Client: The target is ribosomal protein uL23 from onion yellows phytoplasma, and the binder is a nanobody.

Target sequence: MNKYYDLVKAPIITELTNKLIERQNKYTFKVAKTANKVEIKKALESIFQVKVLSVNTRNVLPQFKRKGKFEGYTSGYKKAICKVAPGQKIEILANE

Starting nanobody: QVQLVESGGGLVQAGASLRLSCAASGSGSDYTTISNGWYRQAPGKQRELVAAISDKFRTENYADSVKGRFTISRDRAKNMVYLQMNSLKPEDTAVYYCNFRYIPRGEEEESWGQGTQVTVSS

Folding the sequences together gives this model.
């Protein structure tokens, strides 16, 4: 049980987040709603062994959705944008 | 706690290759691997990450200064982590340490080796 290890749920890979990687060495992750910046920094440094310089978070609220006749809300989550030290990179492999 | 022992260091000429090995022992099979890393520290400098390999999201990370020259690898059956160092330069001279982060039965634990010296002469 390392609660910090489980706080990082998935990388968010989009055209915008790829530009953040290329231009600013910032990586974007879906994290647990309960995670704070210190916990996220510690978790990422443990998982990837890179130095995280800063973490910015944004809450993504539940959104109402319809799929045919079914209705409901998506689960909310927290998005973390994390700047990694110059000279270090995280290679997030889509095919592995 | 897992114990780590590095080997494979030495004195070599610029342009040469070395392969560092890190043997893990002292713990049973009841742990979850988080990541393995190689670090180095030159005299008067801070310890810096050289390369890391992680189980979550299956990532490998390299410092820009070694990318393309060094390769980290892992043999889970032998409990070994390796650092293949090619095209060595004098600025690669340092004590190299292996690192292991893991979860045995509760909290994350971290183990460091005692280091192996790599000296690259011009």

Where is the site?

Consultant: Mainly on the target's N-terminal stretch, M1 to P11, and a helix and loop spanning K42 to V50, with K89 and E91 nearby. Numbering is sequential along each chain, not an antibody scheme. All structures and binding effects here are model predictions, so experiments could disagree. Each mutant changes the nanobody and is compared with the template, the best design so far.

Client: Tighter or looser predicted binding after S35K?

Consultant: Looser. S35 in CDR1 hydrogen-bonds to the target's Q49 and S46 backbone. With lysine the model finds no reliable placement, perhaps because the long side chain cannot fit where serine does.

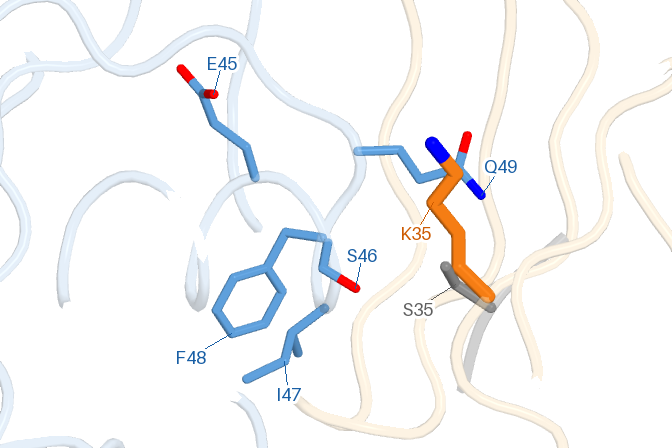
Close-up of S35K near target S46 and Q49, with the old side chain gray, the new one orange and target residues blue. These views use one predicted model apiece and draw its polar contacts as dashes; the discussion ignores those that don't recur across predictions.

Client: Does F57R+E108R help or hurt?

Consultant: It hurts predicted binding badly. F57 in CDR2 lies against target V8 through P11 and F48, while E108 in CDR3 hydrogen-bonds to target S46. The mutant has no dependable pose. Arginine probably suits F57's largely nonpolar surroundings poorly, but either replacement could be responsible.

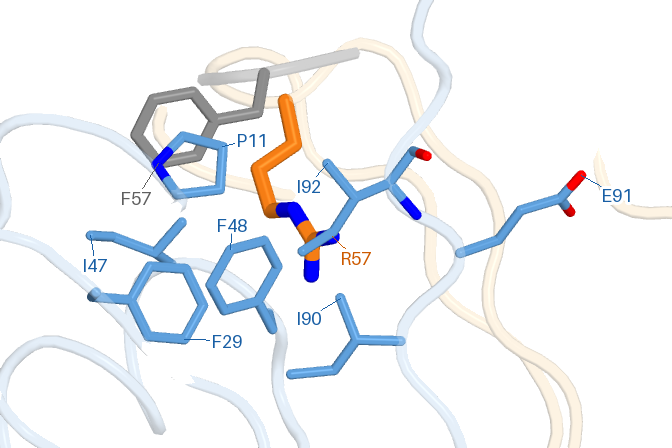
Close-up of F57R with target P11, I47 and F48.

Client: Is E107L expected to be affinity-enhancing or affinity-reducing?

Consultant: Expected to be neither. This CDR3 position makes no lasting contact with the target as glutamate or leucine.

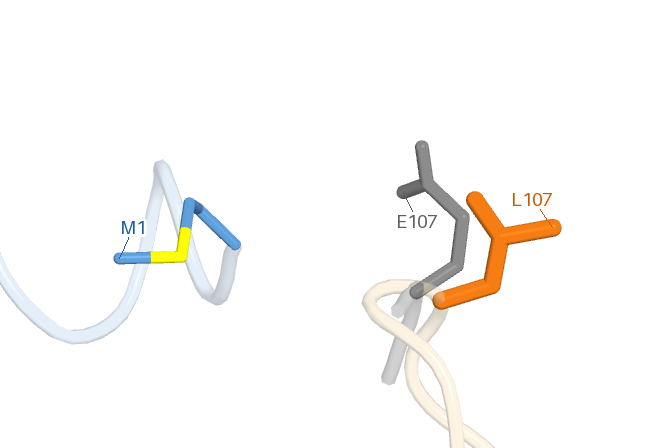
Close-up of E107L with target M1.

Client: Is R58K+E107S bad news for binding?

Consultant: No, the prediction is neutral. Lysine at CDR2 position 58 gives up arginine's contact with target E96, S107 grazes target N2, and the binder's R101 gains a hydrogen bond to the target's E45 backbone. The template stays.

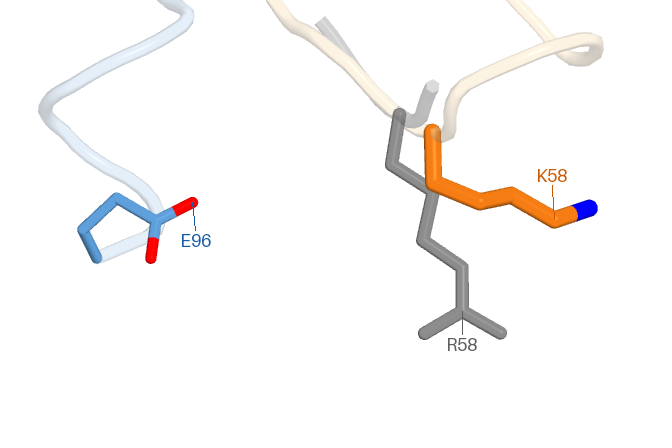
Close-up of R58K with target E96.

Client: Which direction does predicted binding move with I103E?

Consultant: Upward. I103 in CDR3 rests against target M1, N2 and Y5, whereas glutamate hydrogen-bonds to the backbone of target K3, Y4 and Y5. These begin a helix, where exposed NH groups welcome a negative charge, so glutamate probably caps it. The binder's T32 also gains a hydrogen bond to target N2, though its S54 loses one to target I47. This mutant becomes the template.

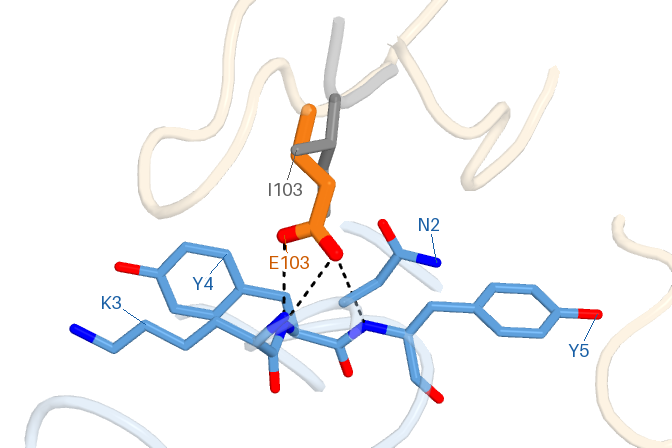
Close-up of I103E with target N2, K3, Y4 and Y5.

Client: Tighter or looser after D55E?

Consultant: Neither, really, in the prediction. The longer CDR2 side chain leans on target Y5, which aspartate only brushes, but that brings no clear benefit and is not kept.

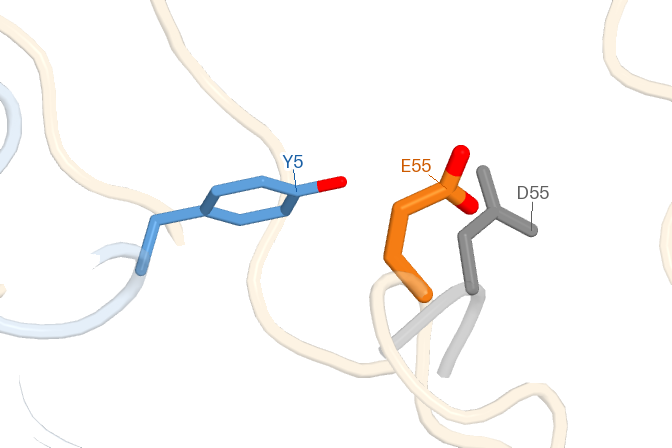
Close-up of D55E with target Y5.

Client: Does N99A help or hurt?

Consultant: It is predicted to hurt a lot. N99 in CDR3 hydrogen-bonds to target Q49, as do the binder's S35 and Y39. Alanine's side chain cannot, and the docking becomes uncertain, suggesting that this polar network anchors the complex.

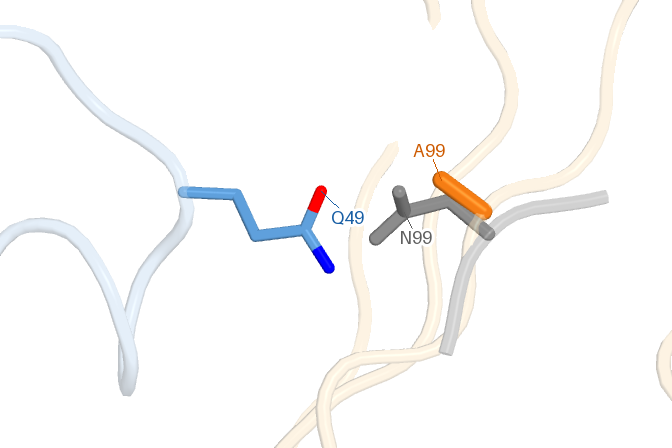
Close-up of N99A with target Q49.

Client: Should D55T+T59M enhance or reduce affinity?

Consultant: It is expected to reduce it. In CDR2, position 55 still only skims target Y5, while methionine at 59 extends threonine's contact with target F48 to E91 and I92. These contacts don't explain the decline, and neither replacement can be singled out.

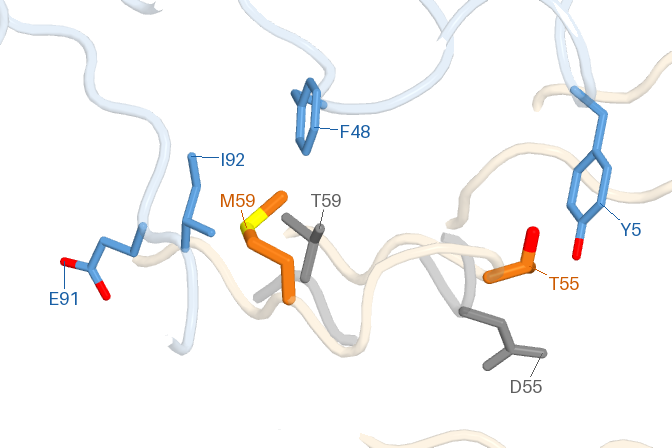
Close-up of D55T+T59M with target Y5, F48, E91 and I92.

Client: Is E103L bad news for binding?

Consultant: Yes, predicted binding suffers heavily. Leucine keeps contact with target N2 but loses glutamate's hydrogen bonds to the start of the helix. The binder's T32 also lets go of target N2.

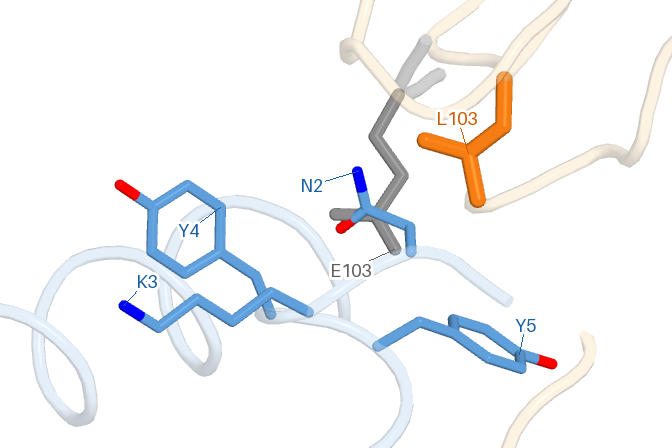
Close-up of E103L with target N2, K3, Y4 and Y5.

Client: Which way does binding move with E103V?

Consultant: Downward, by the prediction. Valine scarcely reaches target M1 and N2, and the backbone bonds again disappear. Isoleucine, leucine and valine all trail glutamate, which supports the capping interpretation.

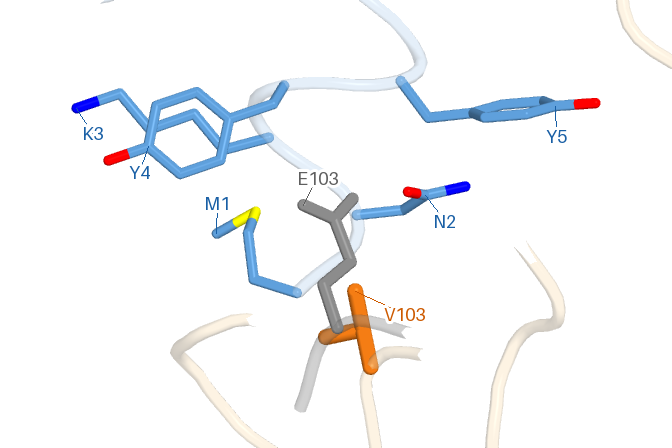
Close-up of E103V with target M1 through Y5.

Client: Tighter or looser after S54T+E103R?

Consultant: Predicted to be much looser. S54 in CDR2 sits against target I47, and E103 holds the helix start, but the mutant yields no trustworthy arrangement. Arginine's positive charge should suit that helix end poorly, although threonine's extra methyl may also contribute.

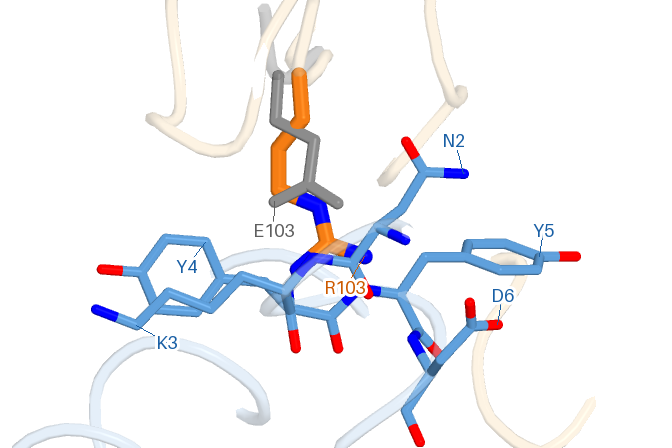
Close-up of E103R with target N2 through D6.

Client: Does S35Y+E108S help or hurt?

Consultant: It hurts severely in the model. The binder's S35 bonds to target S46 and Q49, and its E108 lies along target Y4, K42 and S46. With both replaced, no convincing complex emerges. Tyrosine may crowd position 35, as lysine seems to, but its effect is not isolated.

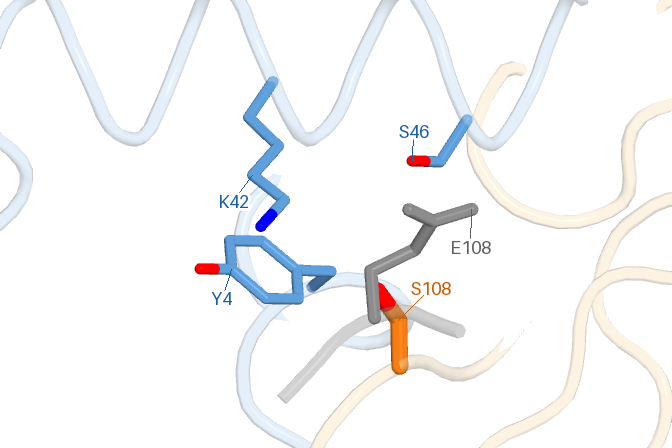
Close-up of E108S with target Y4, K42 and S46.

Client: Is N61D expected to be affinity-enhancing or affinity-reducing?

Consultant: Expected to be strongly reducing. N61 in CDR2 hydrogen-bonds to the backbone of target F48 and E91, and with aspartate the binder's position is unresolved. Aspartate is similar in size but cannot donate a hydrogen bond, and its charge may be unwelcome near backbone carbonyls and target E91.

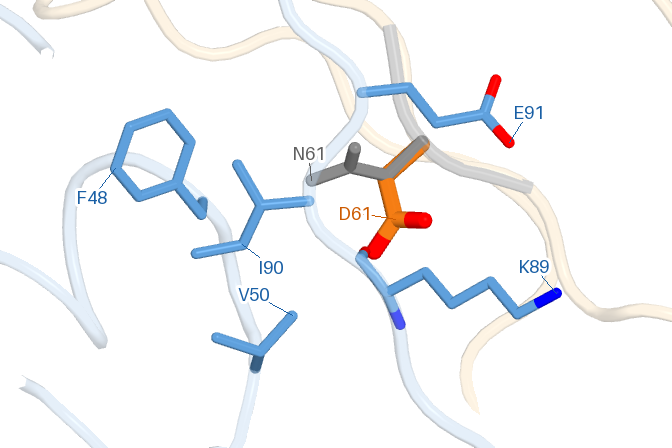
Close-up of N61D with target F48, K89 and E91.

Client: Is A52M bad news for binding?

Consultant: Yes, predicted binding suffers greatly. A52 in CDR2 nestles against target Q49. Methionine leaves the model unsure of the fit, probably because there is little spare room.

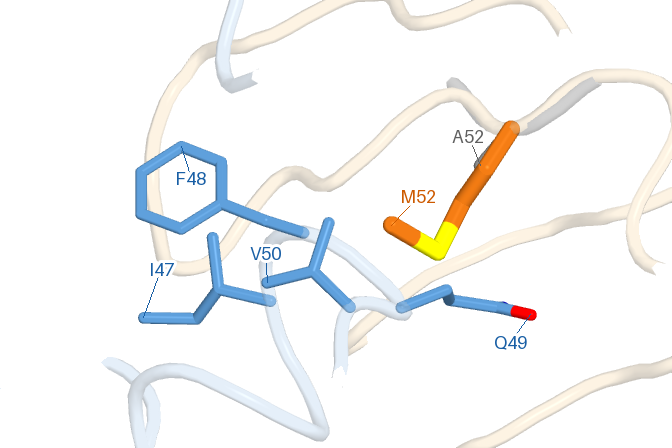
Close-up of A52M with target I47 through V50.

Client: Which direction does binding move with R58A+R101L?

Consultant: Sharply downward, as modelled. Position 58 trades a backbone hydrogen bond with target L93 for simple contact. In CDR3, leucine at 101 touches target S46 and Q49 but lacks arginine's bond to the target's E45 backbone. The binder's E103 also loses its bond to target Y4. Lost polar contacts may be the cause, but the blame cannot be divided.

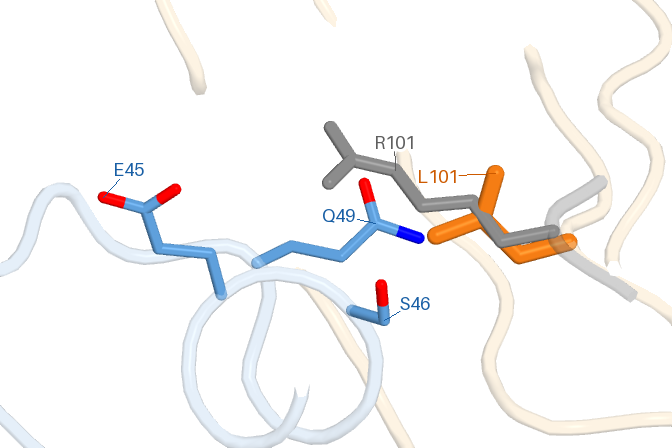
Close-up of R101L with target E45, S46 and Q49.

Client: Tighter or looser after I34L?

Consultant: Predicted to be tighter. Isoleucine in CDR1 contacts target S46 and I47, while leucine contacts target Y4, Y5 and S46. Its different branching may bridge the two helices better. It joins E103 in the template.

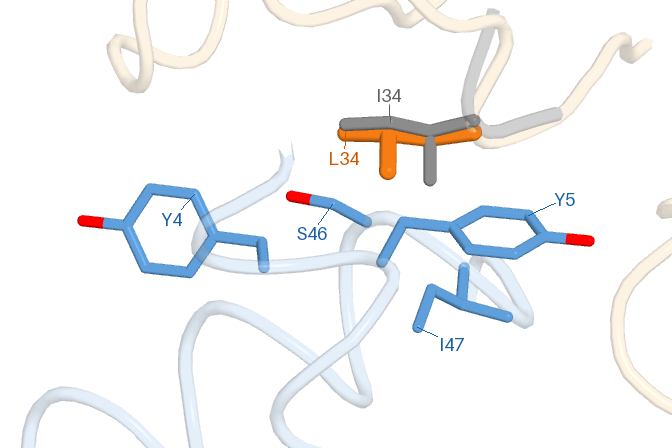
Close-up of I34L with target Y4, Y5, S46 and I47.

Client: Does A52H help or hurt?

Consultant: It hurts markedly in the prediction. With histidine in place of alanine beside target Q49, no credible binding mode appears. As with methionine, size is the likely problem.

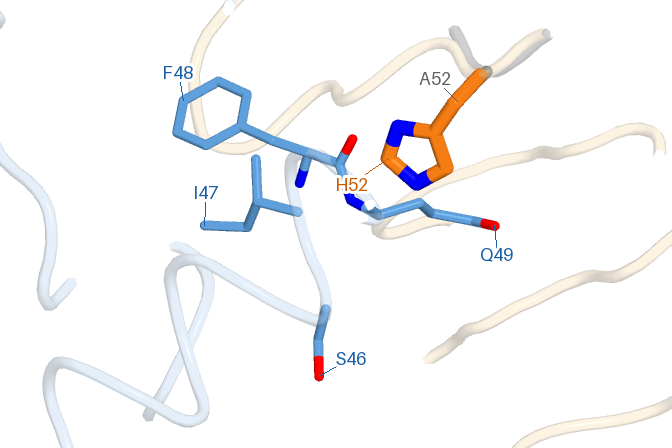
Close-up of A52H with target S46 through Q49.

Client: Should R101H+E108I enhance or reduce affinity?

Consultant: It is expected to enhance it. Histidine exchanges arginine's bond to the target's E45 backbone for one to target S46, and stays against target Q49. Isoleucine covers the same target residues as glutamate, Y4, K42 and S46, perhaps suiting the ring and lysine's hydrocarbon stem better. Meanwhile the binder's L34 shifts from target Y4 to I47, and its N61 loses the bonds to target F48 and E91. The credit belongs to the pair, and both enter the template.

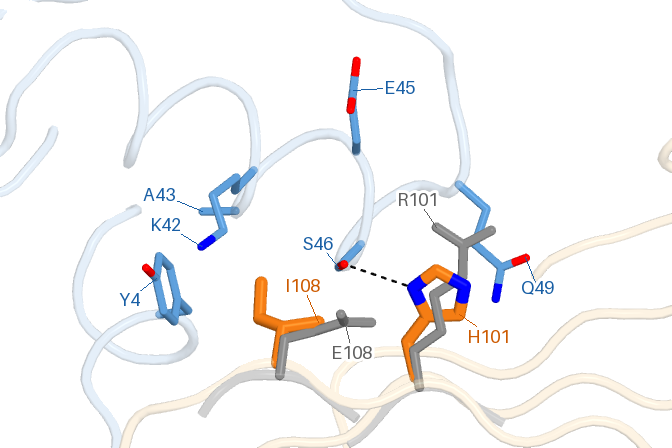
Close-up of R101H+E108I with target Y4, K42, E45, S46 and Q49.

Client: Is R105N bad news for binding?

Consultant: No, it is predicted to be neutral. Arginine at this CDR3 position has no persistent target contact, and asparagine merely grazes target M1. The template is unchanged.

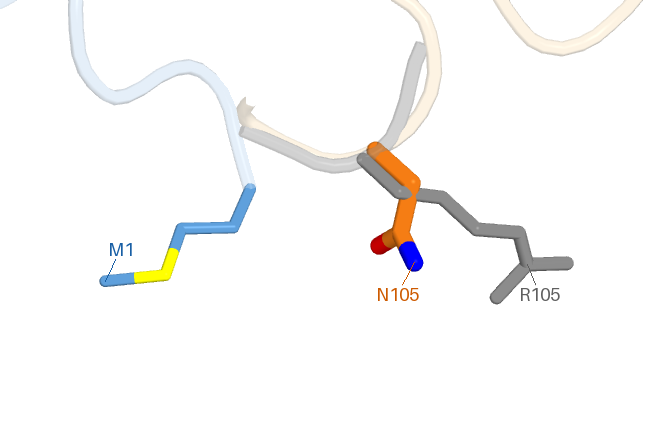
Close-up of R105N with target M1.

Client: Which design comes out best overall?

Consultant: The one carrying I34L+R101H+I103E+E108I, which has a confidently modelled interface and far better predicted binding than the start.

Final nanobody: QVQLVESGGGLVQAGASLRLSCAASGSGSDYTTLSNGWYRQAPGKQRELVAAISDKFRTENYADSVKGRFTISRDRAKNMVYLQMNSLKPEDTAVYYCNFHYEPRGEIEESWGQGTQVTVSS

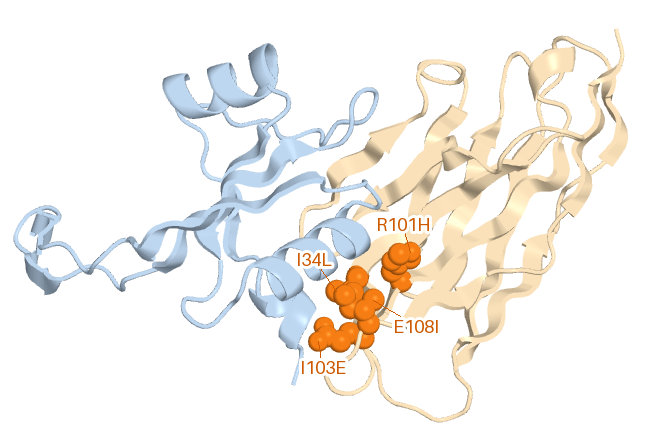
The final complex, with the target pale blue, the binder pale orange and side chains that differ from the start as orange spheres.

Client: So what does this target want from a binder?

Consultant: The predictions favor glutamate at binder position 103, facing the backbone of target K3 to Y5. Around target Q49 they favor the binder's hydrogen-bonding S35, Y39 and N99, with a small alanine at 52. Leucine suits binder position 34, between the helices, and H101 with I108 works as a pair around target S46. They also support keeping the binder's N61 and, less directly, its aromatic F57 against target V8 to P11 and F48.

They disfavor bulk at binder positions 35 and 52, alanine at 99, aspartate at 61 and hydrophobic side chains at 103. The replacements tried at 105 and 107, on the fringe of the interface, make little predicted difference.